How does a nanobody grip a helical surface where greasy side chains lie beside polar and charged ones? It must cover the leucines and alanines without stranding a charge or an amide away from water. Our target, 4a-hydroxytetrahydrobiopterin dehydratase from Limnobacter, poses this problem. Every structure and binding effect here is a model's presumably reasonable guess, and none has been measured.

Target sequence: MKTPRPPSDWEGEKCRHITAKDQWSLSEIQAQLALFDGWSVQTSAQEGKALSLWRSWQPGQFGAVKAMVDCTCQLADQEDHHPEVTFSYGAIEVHWSTHSAGGISDNDWICAAKLDRLFKGLNSVET

Starting nanobody: QVQLQESGGGLVQPGGSLRLSCAASGTVIGLLAMGWYRQAPGKERELVASILGPDYTSYAESVEGRFTISRDNVKNTLYLQMNSLKPEDTAMYYCRDILRDSWGQGTQVTVSS

Co-folded model of the target and the binder:
């Protein structure tokens, strides 16, 4: 019973204890992704199983990349839910997944939404 | 828990300047992502400027070139220098610790002749 919710709804939640029954199906993930601009799902080639939710940013300078890594780490500690992070001189890529769910859970959407909030001012011009 | 208190707002003529301050107290370790937001009457609260880490800053297009965000990590204080103020800058201005999702109470800026 997982219906799509906007990122603003997820931002108001806090990560919680997750078990295997809380796993999202690939079809549920695809529907939710329509509301998460810039995010994608990584799947296993063999089974089409959802492995992670991921997004990348290209701030183009290492000082900014380091700041984004540090903010990501602090978010992870605050939520007690930790991502895989890959970065280089001008790019950062963040993957969220939930080991106890065997894939994707609400915690991954919560952290994706909160990370977007952190980085929203960096990547958009709004008027 | 971090507590944020803004100051420095007031009434100013168009073209004038103001400097807002946001003093952080309580648990002030890890102020990695800070921002200034504003809300004009009848409008949604909008991001004006943000700073990540030591000096990676970003600005709304409407204020770029006129506003400067900065911080003093010794005093745990975030600043917004506002120059060339326009009537459309009139709003309640809020400081935010973006990571902790903590807000100050706001300080009013009014730009009118």
């Amino acid at each position: 019973m997982k219906t799509p919710r906007p990122p603003s709804d997820w931002e108001g939640e806090k990560c919680r204890h997750i078990t295997a029954k809380d796993q999202w199906s690939l079809s549920e993930i695809q529907a939710q992704l329509a509301l998460f601009d810039g995010w994608s799902v990584q799947t296993s080639a063999q089974e089409g199983k959802a492995l992670s939710l991921w997004r990348s940013w290209q701030p183009g300078q290492f000082g900014a990349v380091k700041a984004m890594v540090d903010c990501t780490c602090q978010l992870a500690d605050q939520e007690d839910h930790h991502p895989e992070v890959t970065f280089s001189y001008g790019a950062i890529e963040v993957h969220w997944s939930t080991h106890s769910a065997g894939g994707i859970s609400d915690n991954d959407w919560i952290c994706a939404a909160k990370l977007d909030r952190l980085f929203k001012g960096l990547n958009s011009v709004e008027t | 828990q971090v507590q944020l208190q803004e100051s420095g707002g007031g009434l100013v003529q168009p073209g004038g300047s103001l400097r807002l301050s946001c003093a952080a107290s309580g648990t002030v370790i890890g102020l990695l992502a800070m921002g200034w937001y504003r809300q004009a009457p009848g409008k949604e609260r909008e991001l004006v400027a943000s700073i990540l880490g030591p000096d990676y800053t970003s600005y709304a297009e409407s204020v770029e070139g006129r506003f400067t965000i900065s911080r003093d990590n010794v005093k745990n204080t975030l600043y917004l220098q506002m120059n060339s103020l326009k009537p459309e800058d009139t709003a309640m201005y809020y400081c935010r610790d973006i990571l902790r999702d903590s807000w100050g109470q706001g300080t009013q800026v009014t730009v009118s002749s």

Residues are numbered sequentially along each chain, with no antibody numbering scheme. Mutations are always in the binder, and the starting design is our first running best.

Problem: In round 1, what does L99Y do in CDR3?

Solution: It comes out far behind in the prediction. Leu99 nestles among the target's Cys71, Gln74, Leu75 and Leu118, with a backbone hydrogen bond to Gln78. With tyrosine the model cannot place the binder reliably, perhaps because a rigid ring fits this spot poorly.

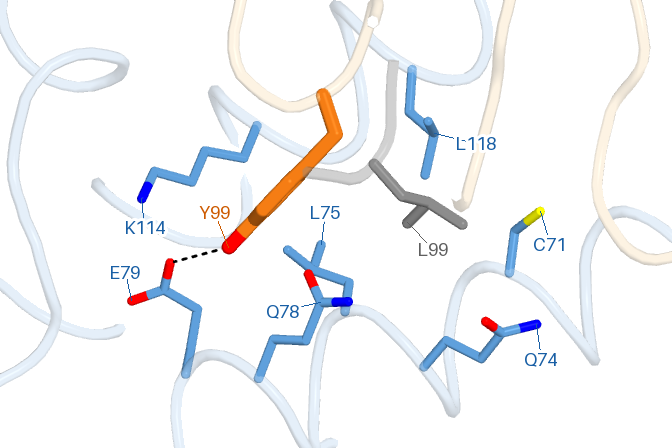
L99Y near the target's Cys71, Leu75 and Leu118, with the old side chain gray, the new one orange and target residues blue. In every panel, a dashed line is a polar contact in that particular model; only those that persist from model to model count as bonds in the text.

Problem: How does L32H fare in CDR1?

Solution: Predicted binding is about unchanged, so leucine stays. Leu32 lies against the target's Asp70, Cys71 and Gln74, whereas histidine only grazes Gln74. The binder shifts, and new contacts, including some from its Leu47 and Ser50 to the target's Gly121, may offset the loss.

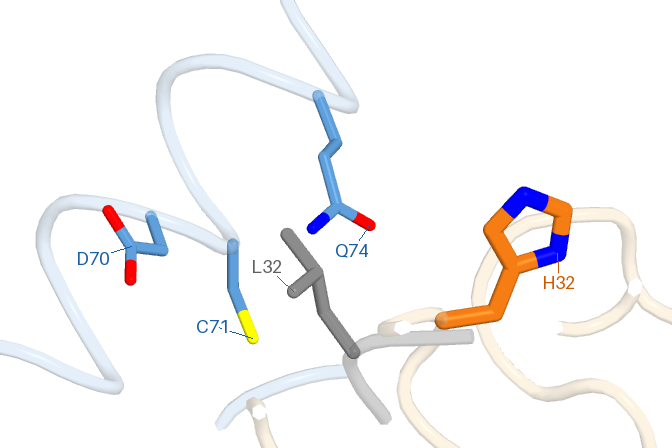
L32H beside the target's Asp70, Cys71 and Gln74.

Problem: What follows from D101W in CDR3?

Solution: Predicted affinity is far lower. Asp101 forms a salt bridge with the target's Arg117, and the tryptophan variant has no dependable pose. Lost charge, added bulk or both could be responsible.

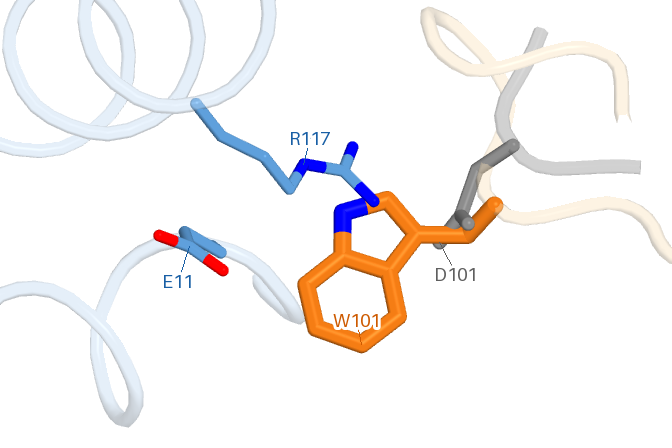
D101W with the target's Glu11 and Arg117.

Problem: What if Y56R in CDR2 accompanies D101G?

Solution: The pair is predicted to diminish binding sharply. Tyr56 covers the target's Gln61, Ala64 and Leu122, while Asp101 pairs with Arg117. With both replaced, the binding mode is uncertain, and we cannot divide the blame.

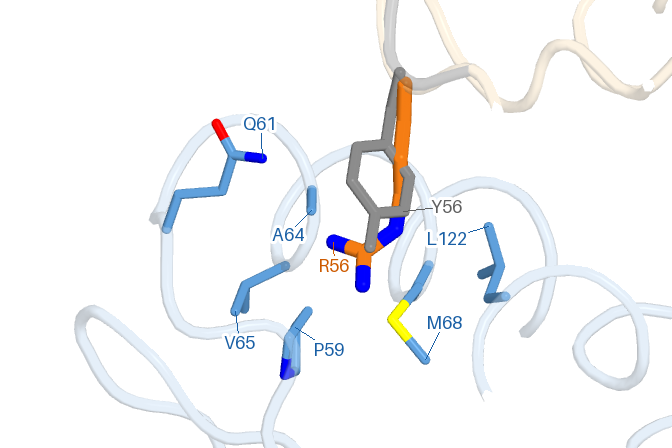
Y56R, laid onto the earlier design's pose, near the target's Gln61, Ala64 and Leu122.

Problem: And Y56R together with G30D in CDR1?

Solution: This also falls far behind in the prediction. Gly30 makes a backbone hydrogen bond to the target's Gln74, but the variant yields no trustworthy complex to compare. Arg56 is common to this round and the previous one, and its charge may sit badly by Ala64 and Leu122.

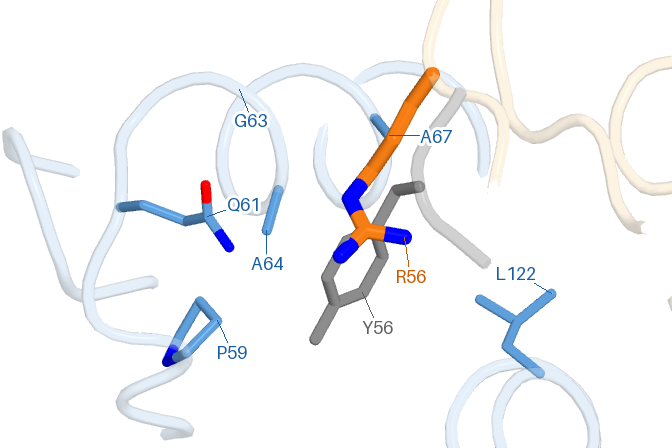
Y56R near the target's Gln61, Ala64 and Leu122.

Problem: What comes of combining L32F with L52E in CDR2?

Solution: Predicted binding is greatly reduced. Both leucines touch the target's Cys71, and Leu52 also meets Phe119 and Leu122. The model finds no convincing arrangement. Burying a carboxylate among such oily neighbours should be costly, though Phe32 may contribute.

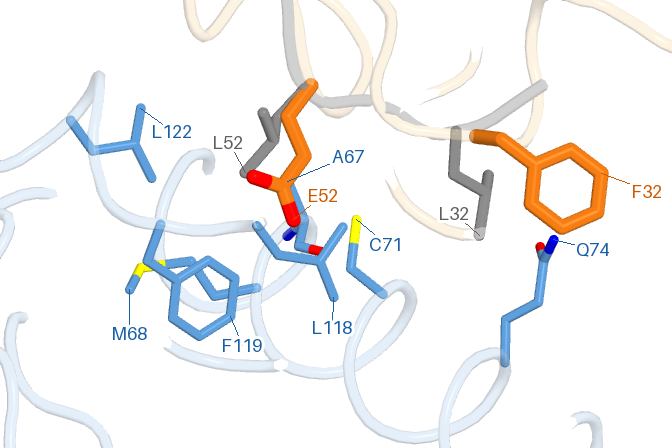
L52E and L32F, laid onto the earlier design's pose, around the target's Cys71, Gln74 and Phe119.

Problem: What does G30D do alone?

Solution: The prediction hardly moves, and the mutation is not kept. The backbone bond to the target's Gln74 gives way to a faint touch, and the binder's Leu32 leaves Cys71. Since Asp30 is tolerated, Arg56 becomes the likelier cause of the drop in round 5.

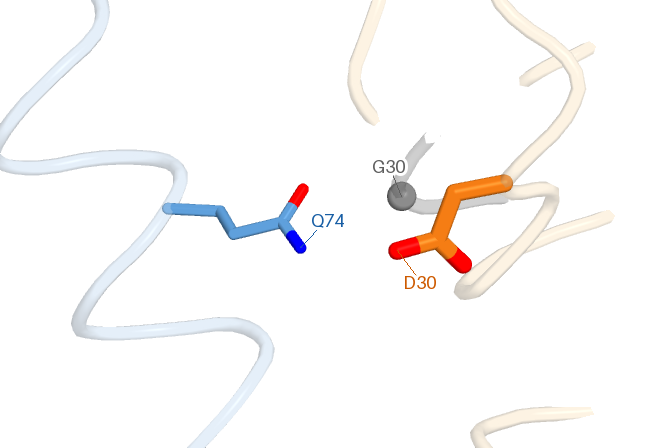
G30D next to the target's Gln74.

Problem: How about R100T in CDR3?

Solution: Predicted affinity stays about level, as does the running best. Arg100 merely brushes the target's Gln74 and Gln78, and threonine brushes Gln78 and Arg117. Contacts elsewhere are traded, but this side chain seems peripheral.

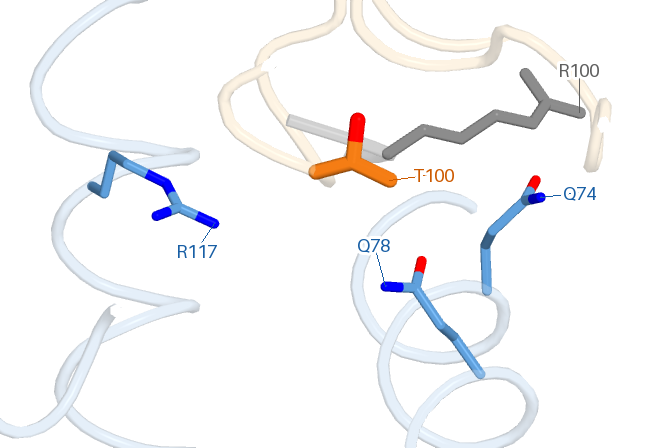
R100T near the target's Gln74, Gln78 and Arg117.

Problem: What happens when G30R joins L52E?

Solution: Together they are expected to hurt badly. Without a credible pose, we cannot follow Gly30's bond to the target's Gln74 or Leu52's nonpolar contacts. Glu52 is again the natural suspect, although it is never tested alone.

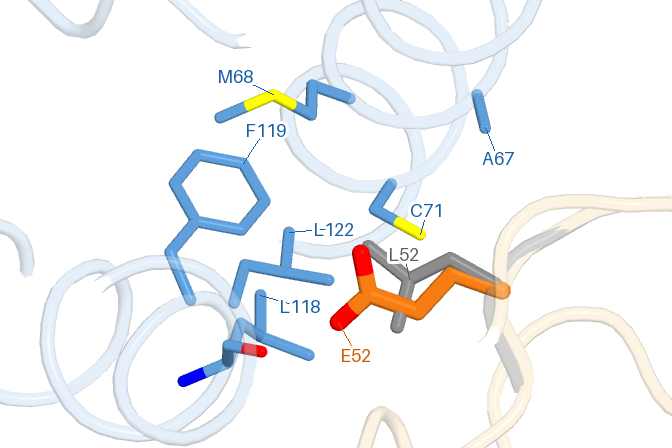
L52E, laid onto the earlier design's pose, among the target's Cys71, Phe119 and Leu122.

Problem: In round 10, what is the effect of Y56V?

Solution: It is predicted to boost binding and becomes the running best. Tyrosine spans the target's Gln61, Ala64 and Leu122, while valine keeps only Ala64. A compact nonpolar group may seat more comfortably there, but the contacts alone do not explain the gain.

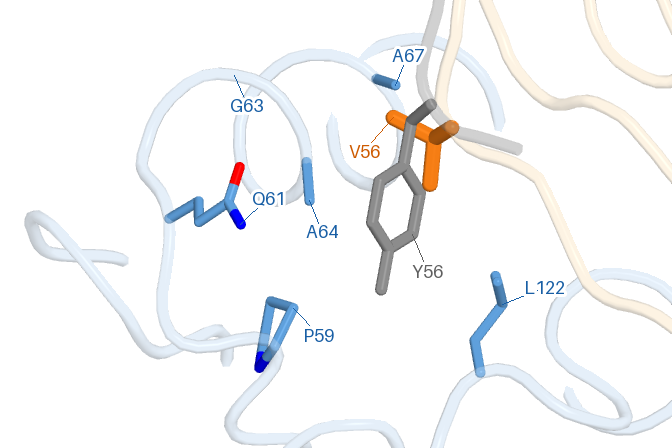
Y56V by the target's Gln61, Ala64 and Leu122.

Problem: With Val56 in place, how do G53S and V56R fare in CDR2?

Solution: They come out far behind in the prediction. Gly53 skims the target's Ala67 and Val56 rests on Ala64, but the variant cannot be positioned with confidence. Every design with Arg56 has now done this, each with a different partner mutation, which suggests that arginine is the cause.

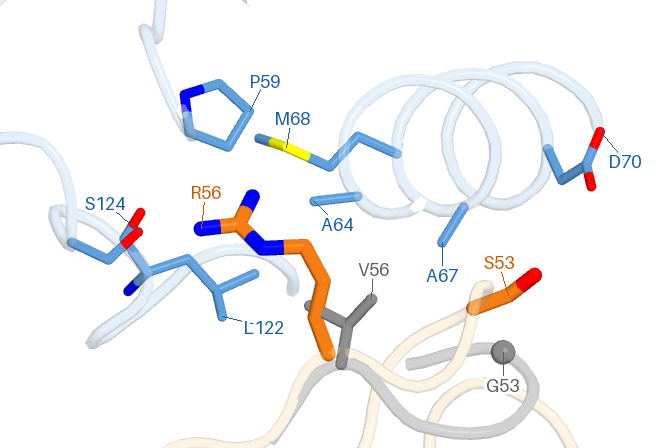
V56R and G53S, laid onto the earlier design's pose, near the target's Ala64 and Ala67.

Problem: What about L52F with V56Y?

Solution: Predicted affinity is lower. Phe52 gives up the target's Phe119 and reaches Leu118 and Gly121, while Tyr56 spreads along the helix and hydrogen bonds to Gln61. The binder shifts, however, and its Leu99 loses the backbone bond to Gln78. The rings may gain local contact at the expense of the overall fit.

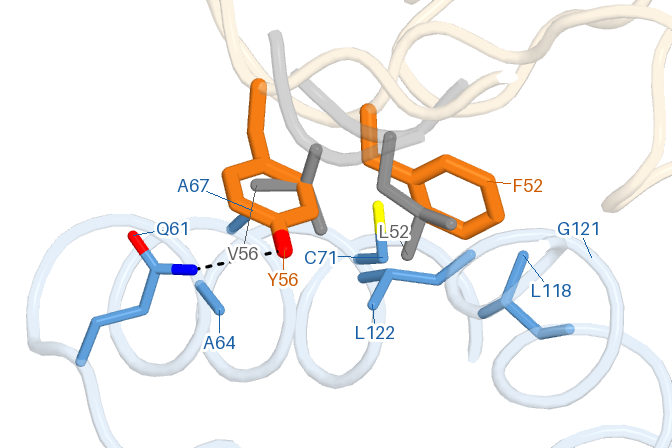
L52F and V56Y with the target's Gln61, Ala64, Cys71 and Leu122.

Problem: How does L32M fare alongside R96Q in CDR3?

Solution: The combination is expected to hurt. Met32 retains the target's Gln74 but lets go of Asp70 and Cys71. Gln96 removes a positive charge beside the target's Arg117, and the binder's Asp101 regains its salt bridge there, which the running best lacks. That apparently is not enough, and neither mutation is isolated.

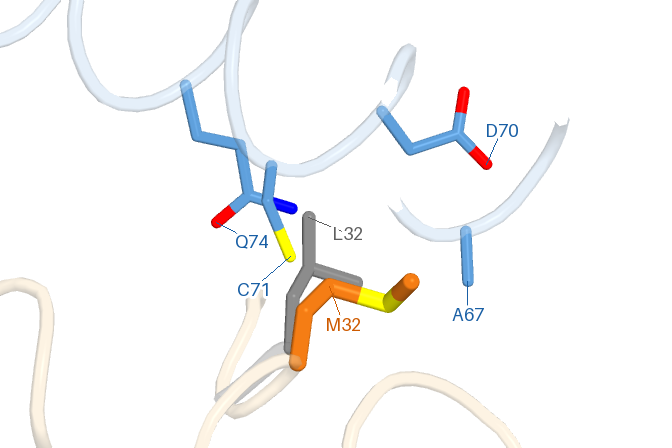
L32M near the target's Asp70, Cys71 and Gln74.

Problem: What does L99F do?

Solution: Predicted binding is much reduced. Phenylalanine touches the target's Gln74, Leu75 and Leu118 just as leucine does, but the backbone bond to Gln78 disappears. Taken with Tyr99, this suggests that an aromatic ring keeps the loop from seating properly, with or without a hydroxyl.

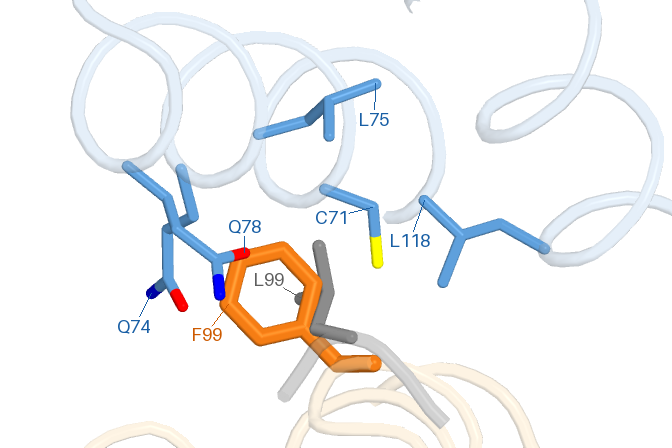
L99F among the target's Gln74, Leu75, Gln78 and Leu118.

Problem: And L52Y on its own?

Solution: It comes out behind in the prediction. Tyrosine hydrogen bonds to the backbone of the target's Leu118 and contacts Gly121 and Leu122, but abandons Cys71 and Phe119. The new bond, even with the binder's Asp101 salt bridge restored, seemingly cannot repay leucine's nonpolar fit.

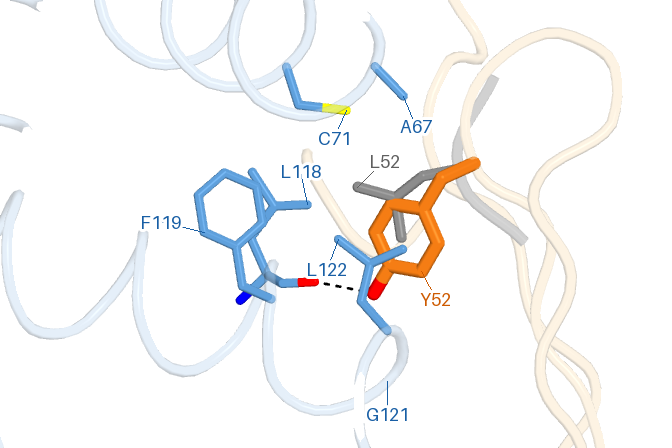
L52Y with the target's Cys71, Leu118, Phe119 and Leu122.

Problem: What results from S58V in CDR2 plus I98L in CDR3?

Solution: Predicted binding is improved, and both are carried forward. Ser58 touches the target's Gly121, and valine adds Leu122, a suitably hydrophobic partner. Leu98 keeps the backbone bond to Arg117 but sheds isoleucine's packing against Arg117 and Leu118. Meanwhile, salt bridges form from the binder's Arg96 to Glu11 and from Asp101 to Arg117. Either mutation, or both, may deserve the credit.

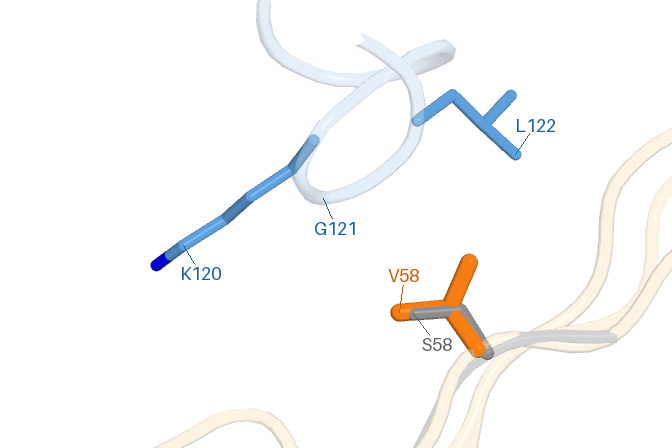
S58V beside the target's Lys120, Gly121 and Leu122.

Problem: What does G53Y do in CDR2?

Solution: It comes out ahead in the prediction and is kept. Like glycine, tyrosine only skims the target's Ala67, so direct contact explains little. Elsewhere, the binder's Gly30 recovers its backbone bond to Gln74 and Leu99 regains Cys71, hinting at an indirect effect on how the loops settle.

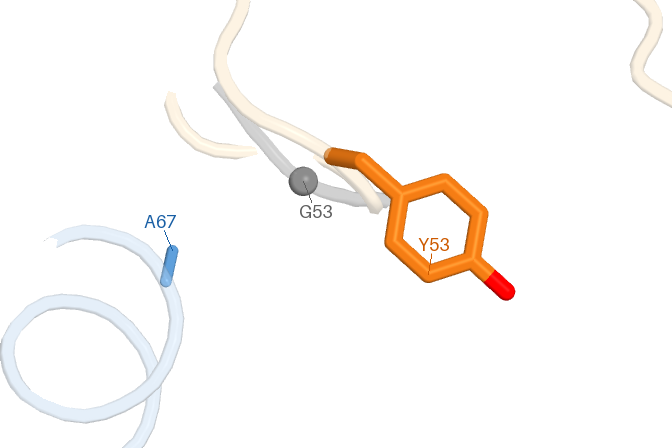
G53Y near the target's Ala67.

The overall best carries G53Y, Y56V, S58V and I98L. It has a confidently modelled interface and stands far ahead of the start in the prediction.

Final nanobody: QVQLQESGGGLVQPGGSLRLSCAASGTVIGLLAMGWYRQAPGKERELVASILYPDVTVYAESVEGRFTISRDNVKNTLYLQMNSLKPEDTAMYYCRDLLRDSWGQGTQVTVSS

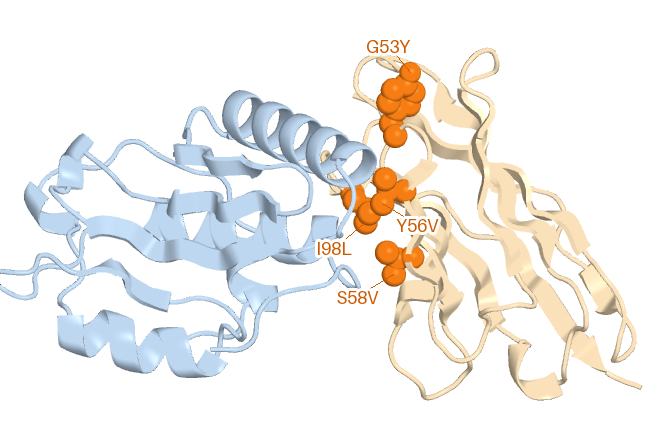
The whole final complex, with the target pale blue, the binder pale orange and side chains that differ from the start as orange spheres.

So what does this target want? The predictions favor aliphatic side chains over its nonpolar patch: the binder's Leu99 against Cys71, Leu75 and Leu118, and Leu52 against Cys71 and Phe119. They favor compact valines at binder positions 56 and 58, facing Ala64 and Leu122 respectively, though Val58 is tested only with Leu98. Leu32 covers Asp70, Cys71 and Gln74, with histidine doing about as well, and Tyr53 seems to help indirectly.

Around that patch, the favored design makes backbone hydrogen bonds from Gly30, Leu98 and Leu99 to the target's Gln74, Arg117 and Gln78, and pairs Arg96 with Glu11 and Asp101 with Arg117. The predictions argue against aromatic rings at binder positions 99 and 52 and tryptophan at 101 and, on the evidence of paired mutations only, against arginine at 56 and glutamate at 52.